Redesigning a nanobody against NosL

The target is the nitrous oxide reductase accessory protein NosL from Rummeliibacillus: MPENTDCAFCNMVVYQQNVPLGVFSAQAIKKTGKVVYYDDISCLLYDEVKNRETNKKYVRDYKTLNWVQAEKATYVKTSLTSPMDDGYIYFAKEVEAKNYIAKHLGTKIVPFQAVQKESVQKYQ

The starting nanobody, numbered sequentially along its chain, is: QVQLQESGGGLVQPGGSLRLSCAASGDISRFFKMGWYRQSPGKQRELVATILRSGKIIHVYSVKGRFTISRENAKNAWYLQMNSLKPEDTGVYYCHAFDKRGDNSWGQGTQVTVSS

Co-folded model of the target and the binder:
């Protein structure tokens, strides 16, 4: 991810993986081949609804910070302050998500469809 | 189209204070993010602070404890209280909003100069 990258939708800065807010970042590959970045998955999904697009998309694995396909990640709803205020974090492996929720009261695994629905409802 | 107007910039000595105001032409309760960015000469624009619709605040650590962001929904405005100002805080300060339609709004900027 380039230095000083802004979210393609809300213009908030997208933090690098070595900064705490970077755990929320997301990436899409537009149909033009352009790689764009988002401050979190909710912002990415808002942009897809607005532009009526479905792109290849990736999120940061919370454990390793490597890119993971957004549809293959396990999502955890948290009370963390995320850039779009939805509090989602992402895991490449379900076992790591289960370990996280065991240590953090009030957190839960949610299906990707719930993340999509919440993002659409905010746009509406 | 919502329009944003900054006010409250100026020249101040190191250690001084300023209060920036952003007035919106419409109902700010519809914004997901309301914030402040700054740009110094020859540098890229950087986030200073954002208040989320829930009231949660995101700010850069370099201003933590010195700057406070707040909002007044009834006045369609949000503010940046800047205390303990340093020369490195010099720049043009822009208010920014992101609404539920997916639109970004920016002010025209107000100059803040911290100099002895």

All structures and binding outcomes here come from computational predictions, not measurements.

The first round combines S54→R in CDR2 with F98→Y and N104→K in CDR3. S54 hydrogen-bonds to the target's D85, F98 rests against its F9, C10 and M84, and N104 engages its F9, C10 and N11. The swaps are predicted to be strongly affinity-reducing. No reliable binding arrangement emerges, perhaps because three contact residues grow at once, and the starting design stays.

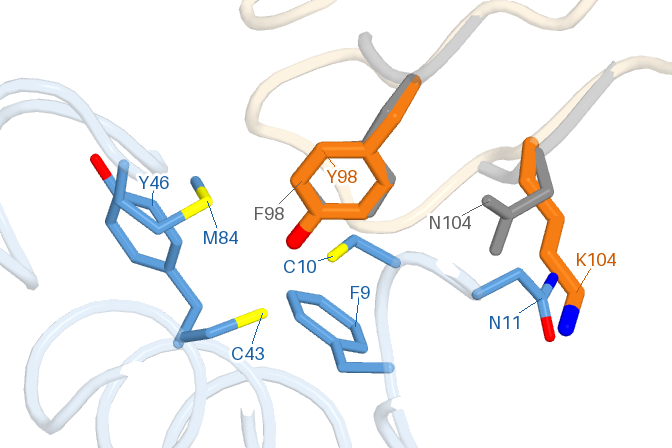
N104→K and F98→Y are overlaid on the earlier pose near target F9, C10, N11 and M84, with old side chains gray, new ones orange and target residues blue. The close-ups each come from a single predicted structure, whose polar contacts are dashed; a bond that most other predictions lack is treated as absent in the text.

Next is K100→S in CDR3, where the lysine only grazes the target's Y123. In silico, this should raise affinity. Serine makes faint contact with target Y46 and Y123, while the binder's F98 gains contact with Y46. Shortening a poorly engaged side chain may let the loop settle closer. This becomes the best design so far.

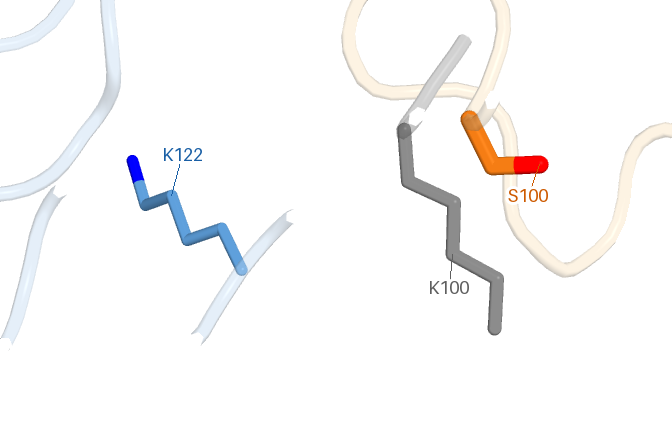
K100→S is shown near target K122.

The following round pairs T50→Y in CDR2 with N104→V. T50 has no consistent partner, while N104 hydrogen-bonds to the target's F9 backbone and N11. The resulting binder is predicted to bind more strongly, and both swaps are kept. Valine gives up those bonds but still lies against target C10 and N11, and Y50 brushes M12. In the binder's framework, Y37 gains a bond to the target's V13 backbone and L47 meets M12, which the binder's I58 leaves. Nonpolar contact may suit this loop, though neither swap can be credited alone.

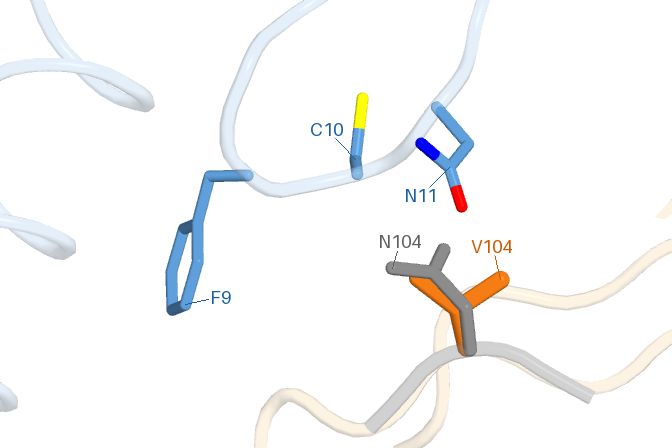
N104→V is shown with target F9, C10 and N11.

F32→I in CDR1 comes with R53→Y in CDR2 and S100→K. F32 currently lies against the target's M84 and Y123, R53 skims its D85 and K122, and S100 has no lasting contact. The prediction is affinity-enhancing, and all three join the best design so far.

I32 adds contact with target Y46, and Y53 leans on Y123 while its backbone bonds to D85. The restored K100 now bonds through its backbone to target Y46 and K50, and both touches Y123 and bonds to its backbone. The binder's K33 gains target M84, while R101 loses a bond to K50. Since removing this lysine helped earlier, its value probably depends on its neighbors.

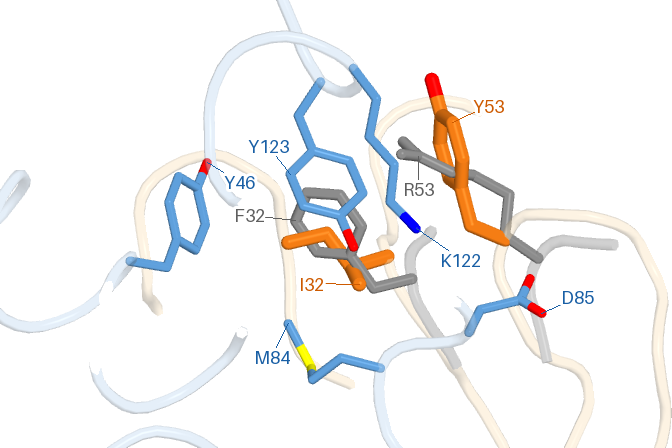
F32→I and R53→Y are shown among target Y46, M84, D85, K122 and Y123.

L52→M in CDR2 is paired with G102→R in CDR3. L52 sits against the target's D85, and G102 lightly touches its F9. In silico, the pair should lower affinity sharply, so it is dropped. The complex cannot be placed with confidence. Leucine's branched shape or glycine's backbone freedom may be what is missed.

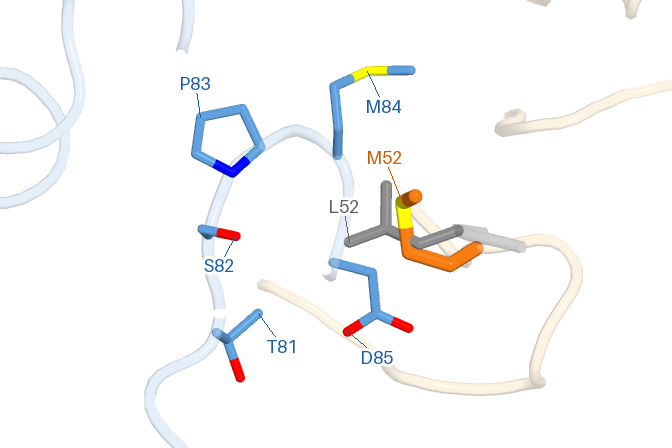
L52→M is shown beside the target stretch from T81 to D85.

Another round tests K56→L in CDR2 and V104→P. K56 bonds to the target's S79 backbone and lies along T81, while V104 covers its C10 and N11. This binder is expected to bind far more weakly and is set aside. Its position is uncertain, but leucine cannot supply a side-chain hydrogen bond, and proline may distort the end of CDR3.

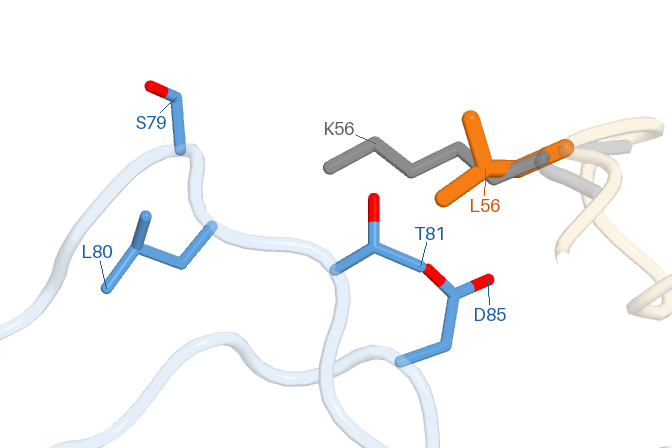
K56→L is overlaid on the earlier pose near target S79, L80, T81 and D85.

L52→R and G102→V revisit the residues next to the target's D85 and F9. They are predicted to be heavily affinity-reducing and are not kept. No dependable complex forms in the model. Arginine might seem a natural partner for aspartate, but opposite charges help only if the geometry fits, and valine may also constrain CDR3.

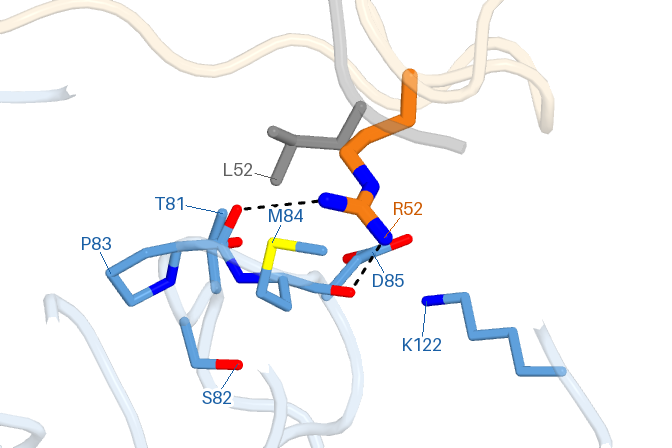
L52→R is shown with target T81 through D85 and K122.

L52→P alone then replaces the leucine that rests on the target's D85. In silico, affinity should fall steeply, so leucine stays. Again the binding arrangement is unresolved, but here a single swap is responsible. Proline could remove useful contact or bend the backbone that positions the binder's Y53 and S54.

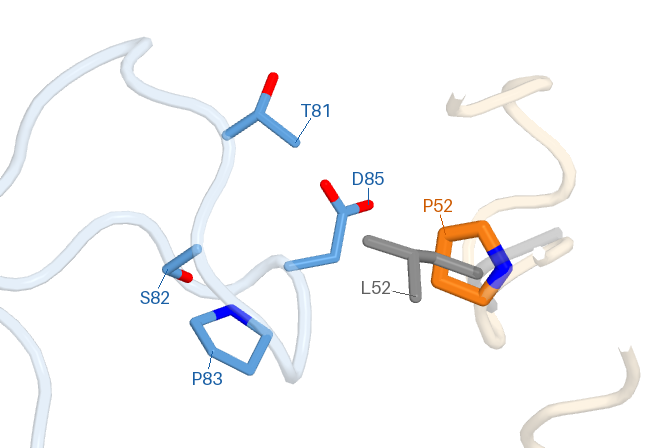
L52→P is shown near target T81, S82, P83 and D85.

Y50→E is tried with H96→R and R101→P, both in CDR3. Y50 now lies against the target's M12, H96 bonds to its C10 backbone, and R101 grazes its Y46 and K50. The variant is predicted to bind much more weakly than the best design so far and is discarded.

It does make new contacts. E50 bonds to target Y15, R96 forms a salt bridge with D6 and reaches N11 and M12, and P101 meets F9, Y46 and Y123. However, the binder's I32, K33 and Y53 lose contact with target Y46, C10 and Y123, respectively. The new interactions may come at the cost of the existing fit.

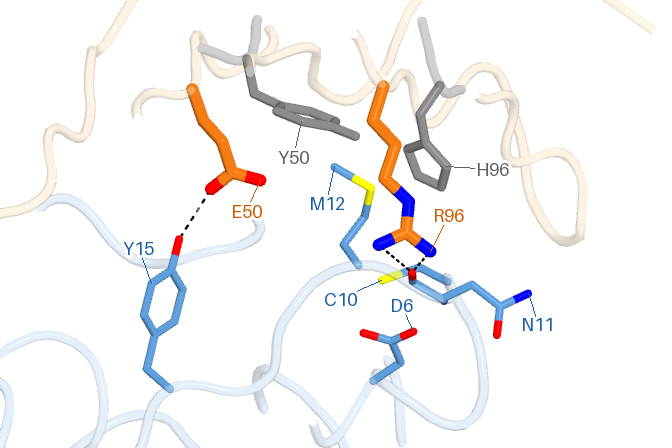
H96→R and Y50→E are shown with target D6, C10, N11, M12 and Y15.

Y53→S and F98→K change two aromatic residues. Y53 engages the target's D85 and Y123, and F98 nestles among its F9, C10, Y46 and M84. The forecast is strongly affinity-reducing, so neither is retained. Without a trustworthy complex the cause is uncertain, though a charge in that nonpolar patch is probably costly.

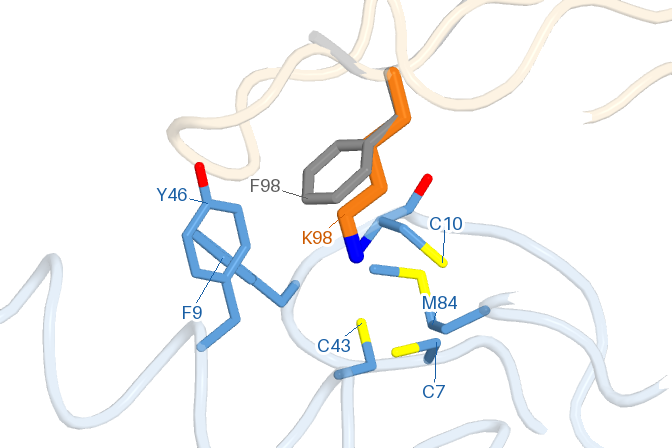
F98→K is overlaid on the earlier pose among target F9, C10, Y46 and M84.

The next round groups S54→R, H96→V and F98→Y. S54 bonds to the target's D85, H96 bonds to its C10 backbone, and F98 occupies the adjoining nonpolar patch. In silico, these swaps should greatly lower affinity, and they are left behind. No clear placement results. Valine lacks histidine's bonding groups, and tyrosine's hydroxyl may be hard to accommodate, but the effects cannot be separated.

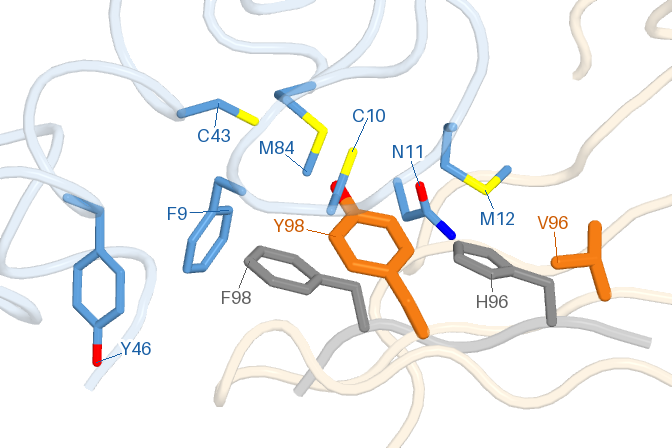
F98→Y and H96→V are shown near target F9, C10, M12, Y46 and M84.

R30→S changes a CDR1 residue with no regular target contact. This binder is predicted to bind about as strongly as the best design so far, which stays in place. Serine also finds no partner, although the binder's Y37 gains contact with target V13. Position 30 seems to contribute little.

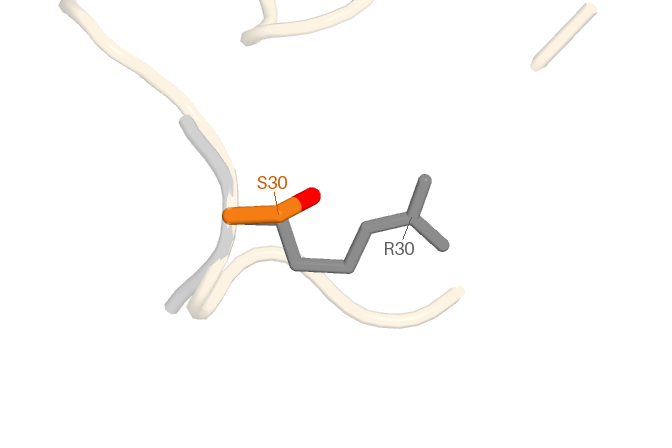
R30→S is shown with no target residue close enough to draw.

F98→K, G102→D and V104→N all fall in CDR3. F98 fills the target's nonpolar patch, G102 skims its F9, and V104 touches its C10 and N11. The combination is predicted to be severely affinity-reducing and is not adopted. The model finds no convincing arrangement. Asparagine was accommodated at 104 in the starting design, so the new charges are the likelier cause.

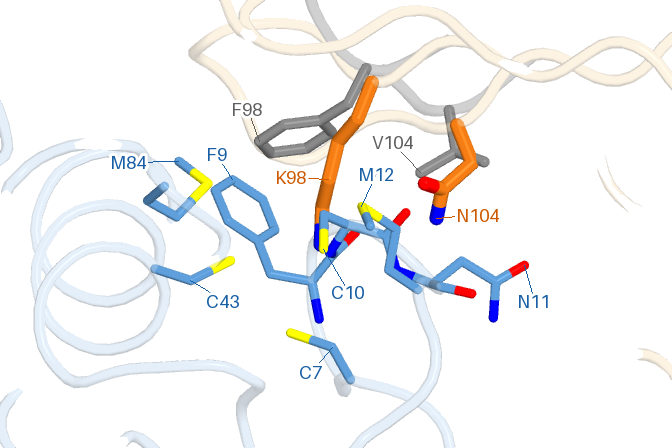
F98→K and V104→N are overlaid on the earlier pose near target F9, C10, N11 and M84.

Y53→S is then paired with K100→Q. Both old residues touch the target's Y123, with Y53 also bonding to its D85 and K100 to its Y46 and K50. In silico, affinity should drop substantially, so the old residues remain. S53 only brushes target D85, and Q100 makes slight contact with Y46 and Y123. Losing both grips on Y123 and their accompanying hydrogen bonds plausibly explains the drop.

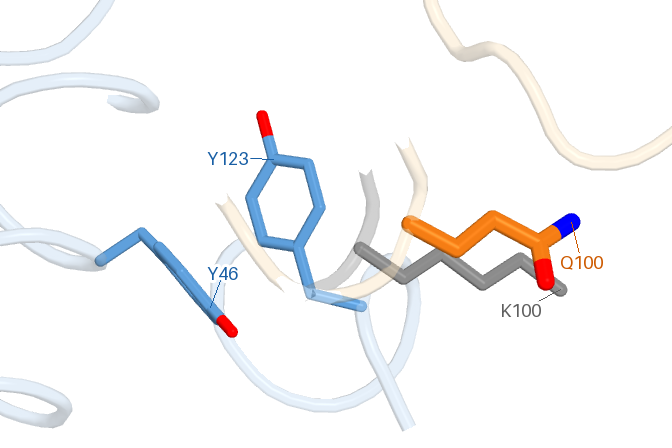
K100→Q is shown beside target Y46 and Y123.

Y53→S, S54→N and I58→F alter CDR2. Y53 touches the target's Y123 and, like S54, bonds to D85, while I58 rests on its T81. This variant is expected to bind far more weakly and is passed over. Its placement is unreliable. The missing tyrosine ring or crowding by the larger residues could be responsible.

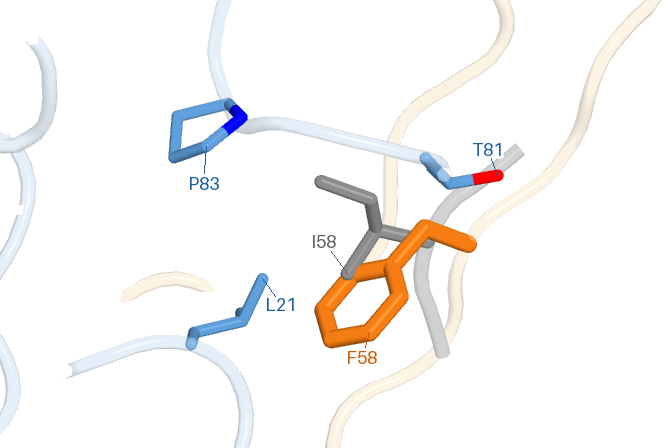
I58→F is shown near target L21, T81 and P83.

Y53→S also appears with F98→N and D99→N. Y53 and F98 present rings to the target's Y123 and nonpolar patch, whereas D99 in CDR3 has no stable partner. The set is predicted to be strongly affinity-reducing and is not carried forward. No credible complex emerges. Removing both rings probably matters more than neutralizing D99.

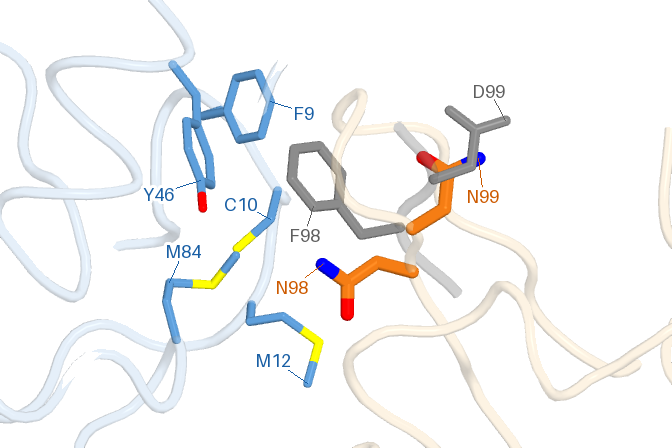
F98→N and D99→N are shown with target F9, C10, M12, Y46 and M84.

K33→R in CDR1 accompanies S54→D and I58→V. K33 forms a salt bridge with the target's D39, bonds to its P83 backbone and lies among C10, M12 and M84. S54 bonds to target D85, and I58 touches T81. In silico, the swaps should lower affinity markedly, leaving the best design so far unchanged. The arrangement is again uncertain. Arginine may be too bulky for lysine's site, and aspartate at 54 would face another negative charge.

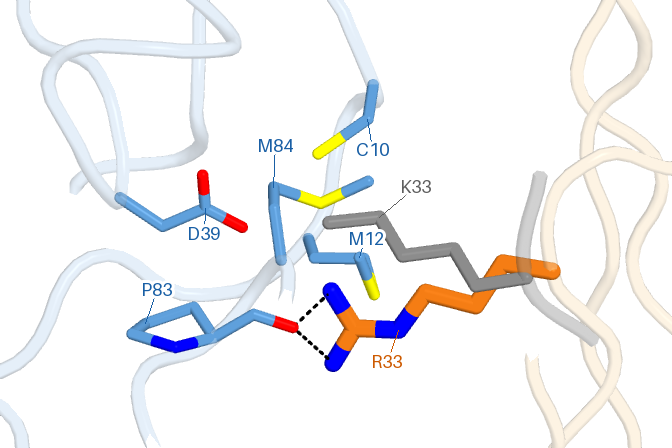
K33→R is shown among target C10, M12, D39, P83 and M84.

The best design overall carries F32→I, T50→Y, R53→Y and N104→V, with the original lysine back at 100. It is predicted to bind far better than the start, with a confidently modelled interface.

Its sequence is: QVQLQESGGGLVQPGGSLRLSCAASGDISRFIKMGWYRQSPGKQRELVAYILYSGKIIHVYSVKGRFTISRENAKNAWYLQMNSLKPEDTGVYYCHAFDKRGDVSWGQGTQVTVSS

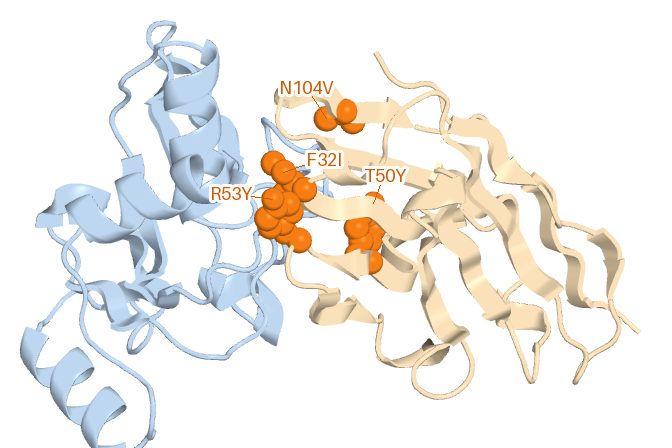
The final complex shows the target in pale blue, the binder in pale orange and the changed side chains as orange spheres.

Against NosL, the predictions favor a binder that covers the nonpolar surface around target F9, C10, M12, Y46 and M84. Phenylalanine at binder position 98 is central, supported by isoleucine at 32, tyrosine at 50 and valine at 104. Lysine at 33 supplies the charge for target D39, and histidine at 96 bonds to the C10 backbone. Around target D85, the favored residues are leucine at 52 and a small hydrogen-bonding serine at 54, with K56 and I58 reaching T81. Tyrosine at 53 and lysine at 100 together hold target Y123.

The predictions argue against proline at 52 and, less directly because the swaps came in groups, against polar or charged residues at 98, serine at 53, larger or acidic residues at 54, and replacing glycine at 102. They favor preserving this close fit over adding charges merely because a partner lies nearby.